The starting design was an antibody Fv directed against a bacterial histidine kinase. All structures and binding effects described here were computed, and none was measured experimentally.

Target sequence: MSVNELDKLIKDIVVLATELKNKFTHEVSAPVNYACIFAQKQEEYEDLIRAAARLDTVIMEMTNGLLFELAGIETMSGTLKLLKIRQPDPTRPERGYADFTVADFSGFKQAYLNKTGFKLIVRPQLKMEMIELM

Starting design: VH: EVQLVQSGAEVKKPGESLKISCKGSGYSLKFEDIGWVRQMPGKGLEWMGIIEVDNGVTRYSPSFQGQVTISADKSISTAYLQWSSLKASDTAMYYCAREDWEELVLDFWGQGTLVTVSS VL: DIQMTQSPSSLSASVGDRVTITCRASQSIYDELNWYQQKPGKAPKLLIYAASSLFSGVPSRFSGSGSGTDFTLTISSLQPEDFATYYCQQSQSSPLTFGQGTKVEVK

Predicted starting complex, target first:
């Protein structure tokens, strides 16, 4: 897999995640802060890791993949600086996801938490809460 | 591979201070979050708290807030657990474990440090 | 604090048996449930995270299921190396809390 093919895959994931965010929330200006690629086979995982390592630095070995610090990839929702490449998981057929920064999280939580498809995620170690769009 | 190596077993008396260590190494050393877990003799596991090694930010379980100090030296990828005045009830095995900030799971564990506090 | 209750506290089983261990949370933790294995004198090892995801290198005879308050760890065909104590642990809410453990012993 070439670096250009990886770049396109990342941007496509961010496009789809941005479209979903804009369809179901009013947070149209929220910038991307993180993206994850779901490898579907071990061979693909290894190819993605090799491609990412050509330009970027692994900053953490995570439970289920590698976290890279990027110099920056310009996406429709801002500059992406963090990328995870996730090992194959048969229960996760999707290609990836992205996370976005919400300036008024308390207002966001109040507006959307009770709607179908939203799930509260609490991260006690970081004293933060998240809402996942399902 | 992520590896966590803890300092050796300690035998102490009540009232003494102690600082034990947990040194990390592996594929990437830059952004490790290190949790501490106590296991009292014959008992289960208790999460004590966490430190982000890179920036020194700590959080404690309410049961351990003010009872221990968690700290780190990022220049040597090392986290510490410290008591200013040990009690006999501090006798336990102490594990450090790497906490994945996304999955919130303790995926790699140190070998443990046995602390014995007796008169 | 979220209390985690494991059942049974201990069980006896033979090699080849299907073993099932349950874990109940005092309130919904969604899928934020992890399973660990601990052998005497050793550190715990991660088996399952996010209720059902298998950690790298863990044999496929281990599986996890459940969501909300009720969770299950299953060993489909017990092997000699599987005699150990198993812990569940929730990561939904601070402080992180563990179940009391389930000891799996040779029959």
């Amino acid at each position: 897999m070439s670096v250009n093919e990886l770049d396109k895959l990342i941007k496509d994931i961010v496009v789809l995640a941005t479209e979903l965010k804009n369809k179901f929330t009013h947070e149209v200006s929220a910038p991307v802060n993180y993206a994850c690629i779901f490898a579907q086979k071990q061979e693909e995982y290894e190819d993605l890791i090799r491609a990412a390592a050509r330009l970027d630095t692994v900053i953490m070995e995570m439970t289920n993949g590698l976290l890279f610090e990027l110099a920056g990839i310009e996406t429709m929702s801002g500059t992406l600086k963090l990328l995870k490449i996730r090992q194959p998981d048969p229960t996760r057929p999707e290609r990836g996801y992205a996370d976005f920064t919400v300036a008024d999280f308390s207002g966001f939580k109040q507006a959307y938490l009770n709607k179908t498809g939203f799930k509260l995620i609490v991260r006690p170690q970081l004293k933060m809460e998240m809402i996942e769009l399902m | 591979e992520v590896q966590l190596v803890q300092s050796g077993a300690e035998v102490k008396k009540p009232g003494e201070s102690l600082k034990i260590s947990c040194k990390g190494s592996g594929y990437s050393l830059k952004f490790e979050d290190i949790g501490w877990v106590r296991q009292m003799p014959g008992k289960g596991l208790e999460w004590m708290g966490i430190i982000e090694v890179d920036n020194g930010v700590t959080r404690y379980s309410p049961s351990f807030q003010g009872q221990v100090t968690i700290s780190a030296d990022k220049s040597i990828s090392t986290a510490y657990l410290q008591w200013s005045s040990l009690k006999a009830s501090d006798t336990a095995m102490y594990y450090c474990a790497r906490e994945d900030w996304e999955e919130l799971v303790l995926d790699f564990w140190g070998q443990g440090t046995l602390v014995t506090v007796s008169s | 604090d979220i209390q985690m209750t494991q059942s049974p506290s201990s069980l006896s089983a033979s090699v080849g048996d299907r073993v099932t261990i349950t874990c109940r949370a005092s309130q919904s933790i969604y899928d934020e449930l992890n399973w660990y294995q601990q052998k005497p004198g050793k550190a715990p090892k991660l088996l399952i995270y996010a209720a059902s995801s298998l950690f790298s290198g863990v044999p496929s005879r281990f599986s996890g299921s459940g969501s909300g308050t009720d969770f299950t760890l299953t060993i489909s065909s017990l092997q000699p190396e599987d005699f150990a104590t198993y812990y569940c642990q929730q990561s939904q809410s601070s402080p992180l809390t563990f179940g009391q453990g389930t000891k799996v012993e040779v029959k």

Binder residues carry the prefix H: (heavy chain) or L: (light chain), target residues carry none, and numbering is sequential along each chain. CDR-H3 lay at the centre of the interface. H:Trp101 rested against Tyr34, Met60, Met62 and Leu67, H:Asp100 and H:Asp107 hydrogen-bonded to Thr63, and H:Glu102 and H:Glu103 paired with Lys84 and Arg86. Alongside, acidic residues of CDR-L1 met Lys119 and Arg123.

## Round 1: H:31 and H:57

The first variant had lysine in place of H:Phe31, which lay against Ile59, and aspartate in place of H:Val57, which had no stable contact. The pair made no appreciable difference to predicted binding and was set aside. The lysine took over the Ile59 contact, probably through its aliphatic stem, and the aspartate found no partner.

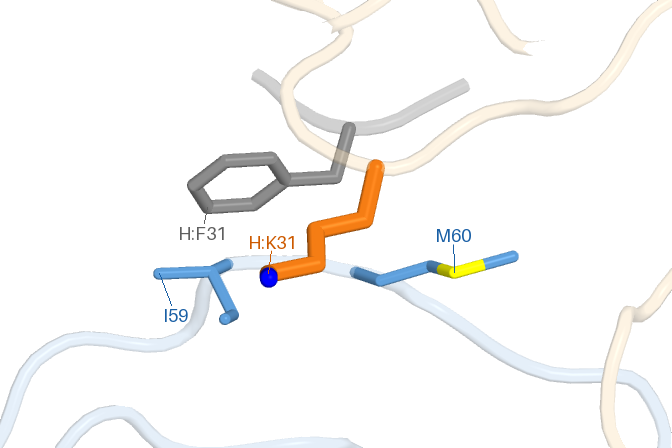
Lysine in place of H:Phe31 near Ile59 and Met60, with the old side chain gray, the new one orange and target residues blue. Here and below, any dashes link polar atoms that lie close in one sampled model; the text follows the consensus of the predictions, so the two can differ.

## Round 2: H:31, H:57 and H:102

The same replacements were combined with threonine in place of H:Glu102, which had paired with Lys84 and hydrogen-bonded to Tyr34, Tyr97 and, through its backbone, Arg123. This variant was expected to bind more tightly than the starting design and became the running best.

H:Thr102 sat against Tyr34 and hydrogen-bonded to Lys84, while H:Trp101 gained contacts with Leu82 and Arg123. H:Lys31 and H:Asp57 now formed salt bridges with Glu69 and Lys127. Only the threonine distinguished this variant from the first, so it accounted for the gain in this background, perhaps because a shorter side chain let the loop settle more closely.

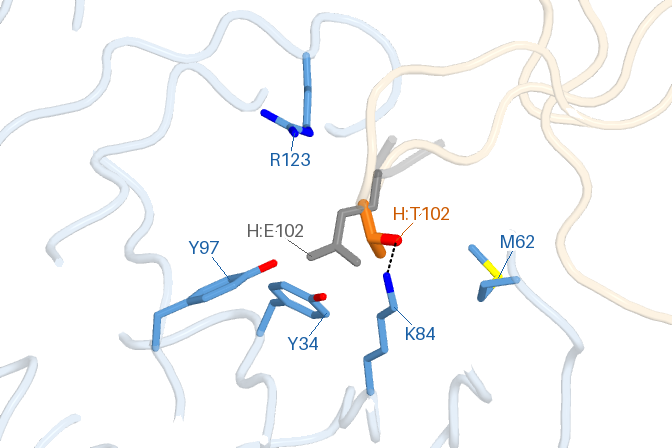
Threonine in place of H:Glu102, with Tyr34, Lys84, Tyr97 and Arg123.

## Round 3: H:33, H:99 and L:55

Tryptophan in place of H:Asp33 and phenylalanine in place of H:Glu99 removed two acids that only grazed Gln125. They came with arginine in place of L:Phe55, which touched Thr63. In the model, the variant seemed to bind more strongly than the running best, and all three replacements were carried forward.

Both aromatic rings lay against Gln125, whereas the arginine had no lasting contact. The rings may have covered this helical patch better than carboxylates, which are costly to bury, although no replacement was tested alone.

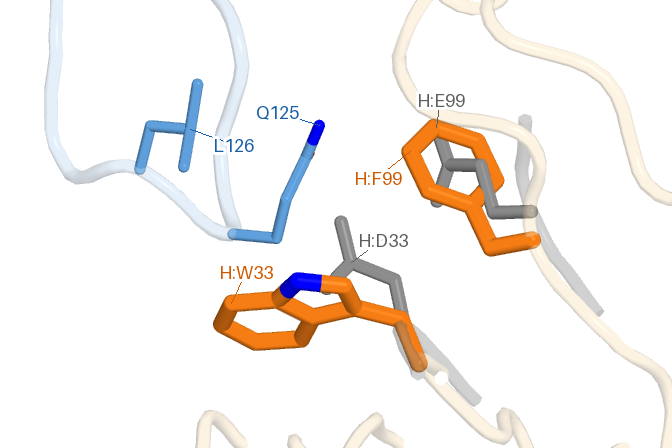
Tryptophan in place of H:Asp33 and phenylalanine in place of H:Glu99, beside Gln125 and Leu126.

## Round 4: H:57, H:108 and L:30

This round put serine in place of H:Asp57, the partner of Lys127; tyrosine in place of H:Phe108, which brushed Glu61; and arginine in place of L:Tyr30, which rested on Leu120. When these were introduced, predicted binding held steady, and the running best was retained.

The serine and tyrosine made no stable contact, and the arginine reached Leu113. The lost Lys127 salt bridge was apparently either of modest value or offset by other changes.

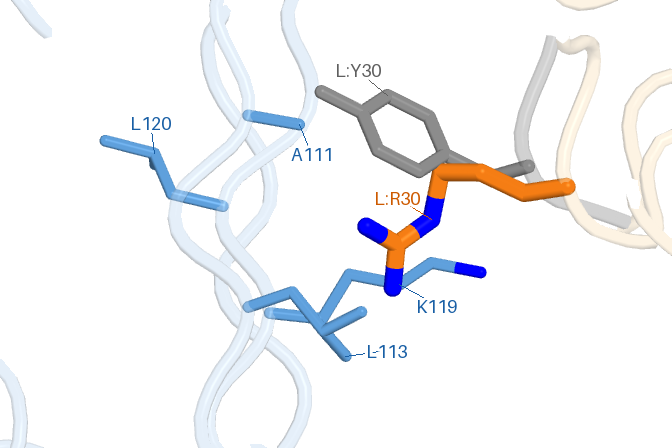
Arginine in place of L:Tyr30, with Leu113, Lys119 and Leu120.

## Round 5: H:31, H:107 and H:108

Next came threonine in place of H:Lys31, lysine in place of H:Asp107 and leucine in place of H:Phe108. The old residues had respectively engaged Met60 and Glu69, hydrogen-bonded to Thr63, and skimmed Glu61. After these replacements, the binder showed a large loss in predicted affinity, and they were discarded.

The complex could not be modelled reliably. One plausible cause was that lysine cannot accept the hydrogen bonds that aspartate took from Thr63.

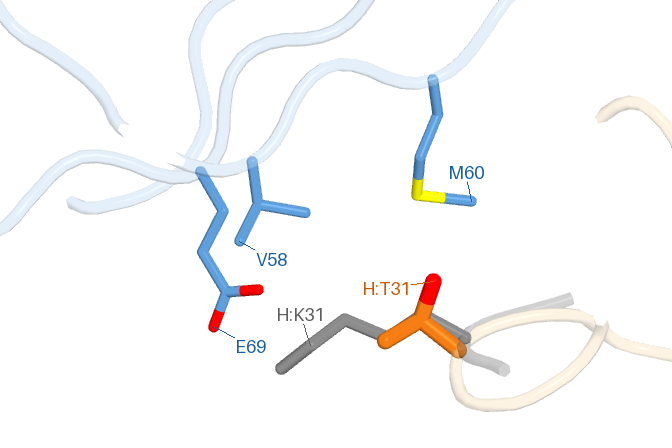
Threonine in place of H:Lys31, overlaid on the earlier design's pose near Val58, Met60 and Glu69.

## Round 6: H:98, L:30 and L:31

Proline in place of H:Arg98, which hydrogen-bonded to the Glu61 backbone, accompanied leucine in place of L:Tyr30, on Leu120, and valine in place of L:Asp31, paired with Lys119. Together they made predicted binding worse and were not kept.

The new residues touched Met62, Leu120 and Lys119, respectively, but both polar interactions disappeared, as did the bond from H:Asp100 to the Thr63 backbone. Nonpolar contact probably repaid these losses poorly, and proline may also have distorted the base of CDR-H3.

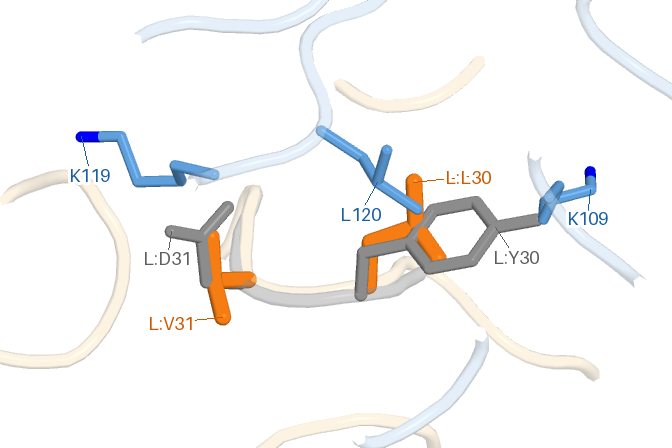
Leucine in place of L:Tyr30 and valine in place of L:Asp31 near Lys119 and Leu120, with the old binder overlaid on the new pose.

## Round 7: H:54 and L:49

Glycine in place of H:Asp54, which had no regular partner, was tried with leucine in place of L:Tyr49, a framework residue that touched Thr63 and hydrogen-bonded to Asn64. Compared with the running best, the variant was expected to bind more tightly, and both replacements were adopted.

The leucine kept the Thr63 contact but released Asn64. H:Glu103 also left Asn64 and settled against Thr63 and Arg86, while L:Ser52 reached Thr91. The smaller side chain may have allowed a closer fit, although the glycine, still out of contact, could have helped indirectly.

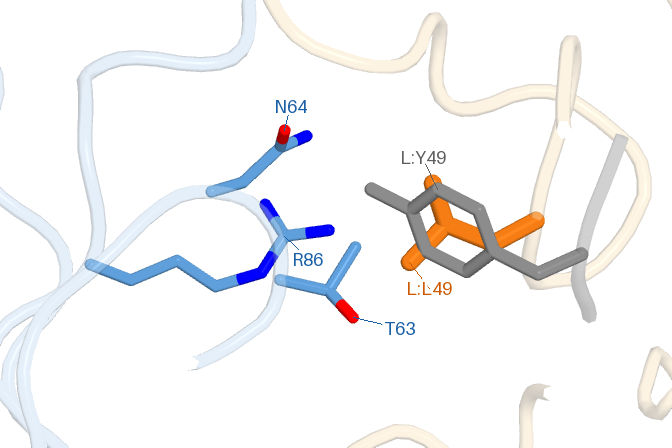
Leucine in place of L:Tyr49, with Thr63, Asn64 and Arg86.

## Round 8: H:31, H:104 and L:55

This variant had phenylalanine in place of H:Lys31, which engaged Met60 and Glu69; glutamate in place of H:Leu104, which lay on Arg123; and tyrosine in place of L:Arg55, at the fringe of Thr63 and Asn64. It seemed, by prediction, to bind about as strongly as the running best, which stayed unchanged.

The phenylalanine met Leu82 and the tyrosine Thr63, while the glutamate formed no lasting contact. New aromatic packing may have balanced the lost interactions.

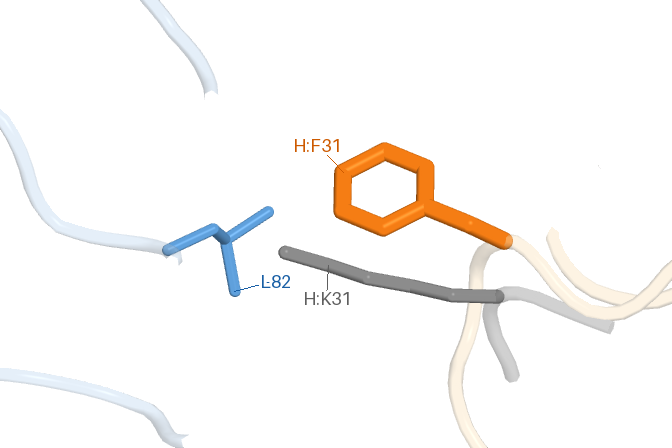
Phenylalanine in place of H:Lys31 near Leu82, with the old binder overlaid on the new pose.

## Round 9: H:57 and H:108

Tryptophan in place of H:Asp57, which bridged to Lys127, was paired with glutamate in place of H:Phe108, which scarcely reached Glu61. After both replacements, computed affinity fell far below that of the running best, and neither was retained.

No dependable pose emerged to explain this. Because serine had been tolerated at H:57, the bulk of tryptophan or the new charge at the base of CDR-H3 seemed likelier causes than a missing salt bridge.

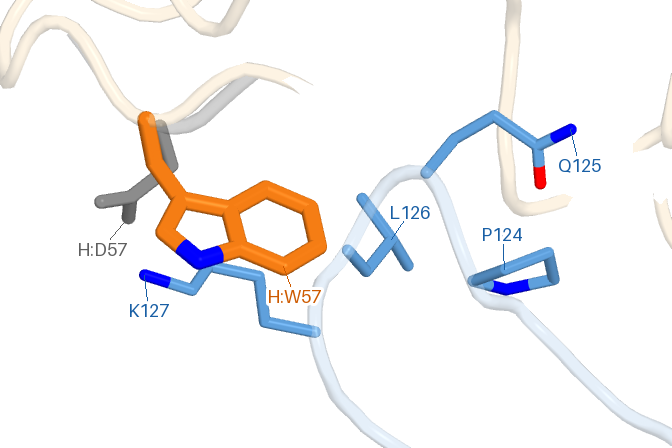
Tryptophan in place of H:Asp57, overlaid on the earlier design's pose beside Pro124 to Lys127.

## Round 10: L:30 and L:31

The replacements were phenylalanine in place of L:Tyr30, by now only glancing off Lys119 and Leu120, and threonine in place of L:Asp31, which paired with Lys119. They left predicted binding essentially the same and were not carried forward.

The phenylalanine lay against Leu113, and the threonine hydrogen-bonded to Lys119. A neutral polar partner may have sufficed for this lysine.

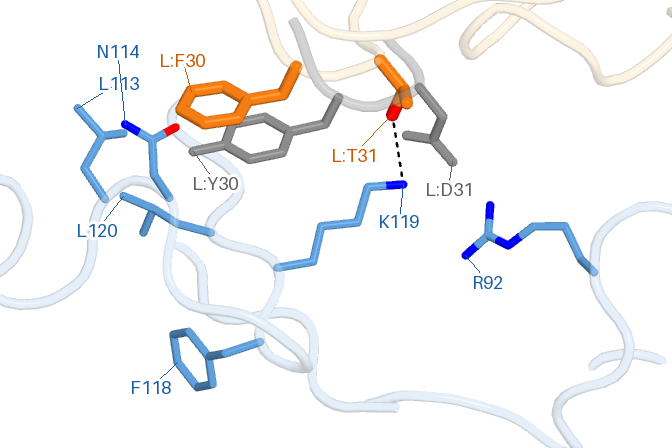
Phenylalanine in place of L:Tyr30 and threonine in place of L:Asp31, with Leu113, Lys119 and Leu120.

## Round 11: H:57, H:99 and L:56

Asparagine was put in place of each of H:Asp57, H:Phe99 and L:Ser56. The first had paired with Lys127, the second lightly touched Gln125, and the third hydrogen-bonded to Gln87 and, through its backbone, Asn64. The variant was expected to bind more weakly than the running best and was dropped.

H:Asn57 lost Lys127, H:Asn99 remained marginal, and L:Asn56 kept only Gln87. H:Glu103 also packed less closely against Thr63 and Arg86. Several small losses may have added up.

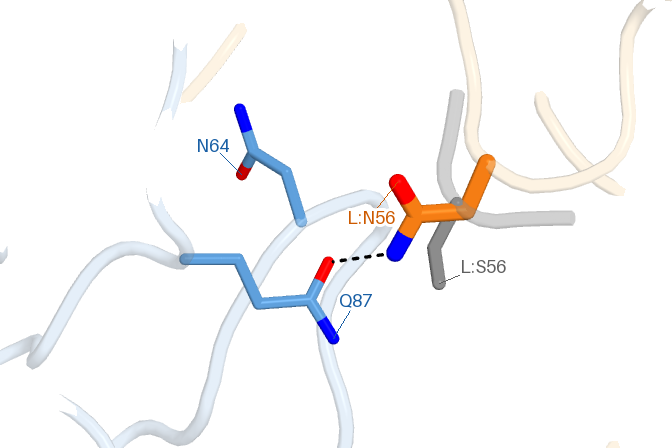
Asparagine in place of L:Ser56, with Asn64 and Gln87.

## Round 12: H:100, L:32 and L:55

Histidine in place of H:Asp100 altered a residue that touched Met62, hydrogen-bonded to Thr63 and paired with Lys84. With it came tyrosine in place of L:Glu32, now a partner of Lys119, and asparagine in place of L:Arg55, which grazed Thr63 and Asn64. The modelled variant seemed to bind far less strongly than the running best and was discarded.

Its placement on the target was uncertain. Removing two acids that faced lysines was a plausible cause, though the replacements could not be separated.

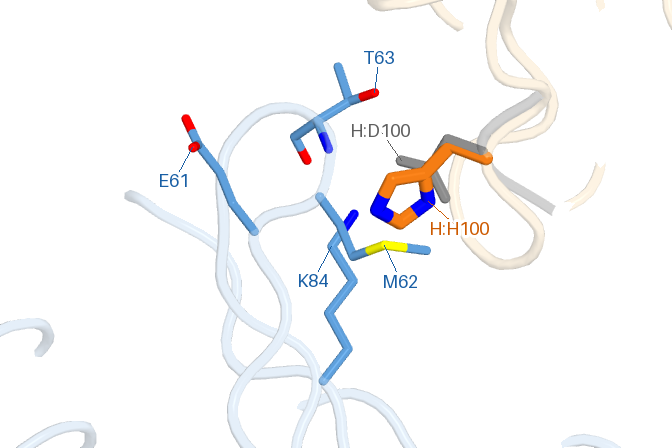
Histidine in place of H:Asp100, overlaid on the earlier design's pose near Met62, Thr63 and Lys84.

## Round 13: H:50, H:107 and L:54

This round combined leucine in place of H:Ile50, then without a stable contact; serine in place of H:Asp107, hydrogen-bonded to Thr63; and histidine in place of L:Leu54, whose backbone bonded to Asn64. When they were introduced, predicted binding declined sharply, and the running best stood.

The new contacts could not be assigned with confidence. Both variants lacking H:Asp107 had now fared very poorly, suggesting that its carboxylate mattered, although each carried other replacements.

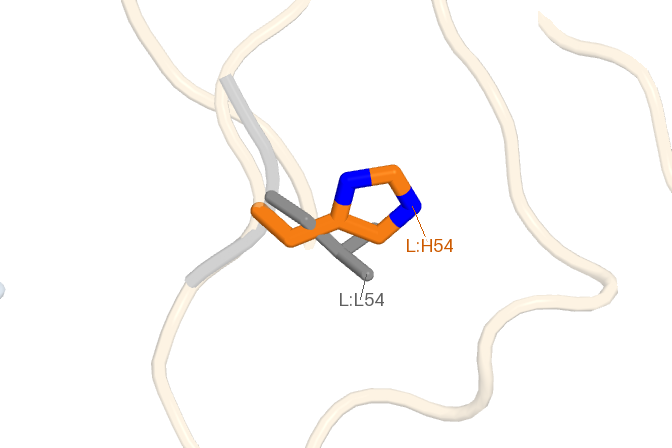
Histidine in place of L:Leu54, overlaid on the earlier design's pose, with no target residue near enough to draw.

## Round 14: H:33, H:98 and L:49

Leucine in place of H:Trp33, which now lay on Leu126, was joined by glutamine in place of H:Arg98, bonded to the Glu61 backbone, and phenylalanine in place of L:Leu49, on Thr63. After these replacements, the binder showed a loss in predicted affinity, and they were not adopted.

All three contacts survived, with the glutamine adding Met60 and the phenylalanine Asn64 and Arg86. Elsewhere, H:Glu103 lost Thr63 and L:Ser53 its bond to Thr91. The contacts did not clearly explain the result, though a ring at L:49 may have held the surfaces apart.

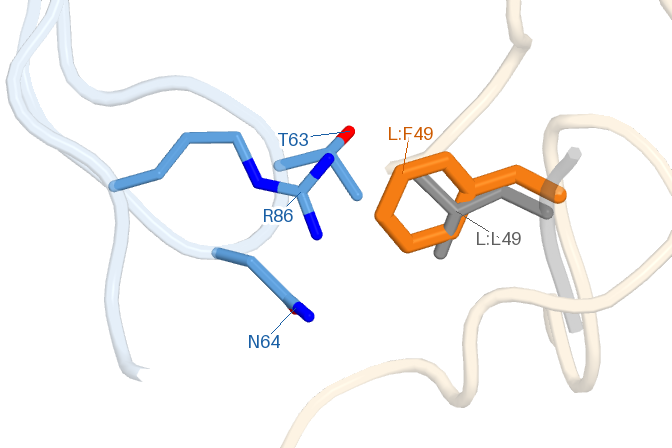
Phenylalanine in place of L:Leu49, with Thr63, Asn64 and Arg86.

## The resulting design

The best design overall came from round 7. It had a confidently modelled interface and was predicted to bind far better than the start, from which it differed by H:Lys31, H:Trp33, H:Gly54, H:Asp57, H:Phe99, H:Thr102, L:Leu49 and L:Arg55.

Final design: VH: EVQLVQSGAEVKKPGESLKISCKGSGYSLKKEWIGWVRQMPGKGLEWMGIIEVGNGDTRYSPSFQGQVTISADKSISTAYLQWSSLKASDTAMYYCARFDWTELVLDFWGQGTLVTVSS VL: DIQMTQSPSSLSASVGDRVTITCRASQSIYDELNWYQQKPGKAPKLLILAASSLRSGVPSRFSGSGSGTDFTLTISSLQPEDFATYYCQQSQSSPLTFGQGTKVEVK

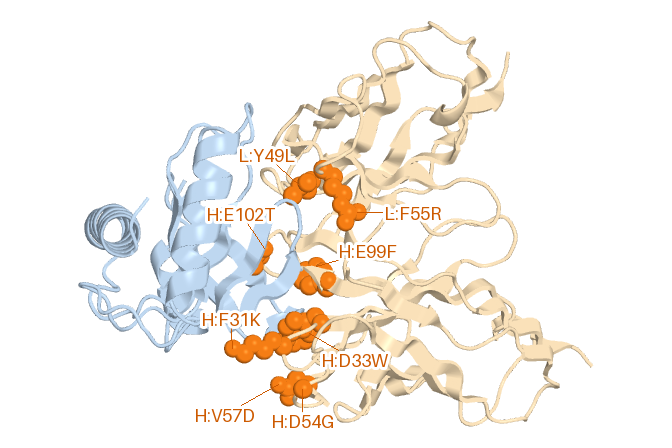
The final complex, with the target pale blue, the binder pale orange and side chains that differ from the start as orange spheres.

The predictions favored a binder that held the Thr63 loop with aspartates at H:100 and H:107, supported by H:Arg98 on the Glu61 backbone. H:Trp101 filled the hydrophobic patch of Tyr34, Leu67, Leu82 and Leu126, and H:Glu103 paired with Lys84 and Arg86, though neither was varied. Between them, threonine rather than glutamate at H:102 was the clearest single preference.

With less certainty, because replacements came in groups, the predictions favored aromatics at H:33 and H:99 near Gln125 and Leu126, leucine rather than a ring at L:49, and acidic or polar partners for Lys119. H:31, L:30 and L:55 tolerated some variety. The changes to avoid were removal of either Thr63-binding aspartate, replacement of H:Arg98 and, more tentatively, a nonaromatic residue at H:108.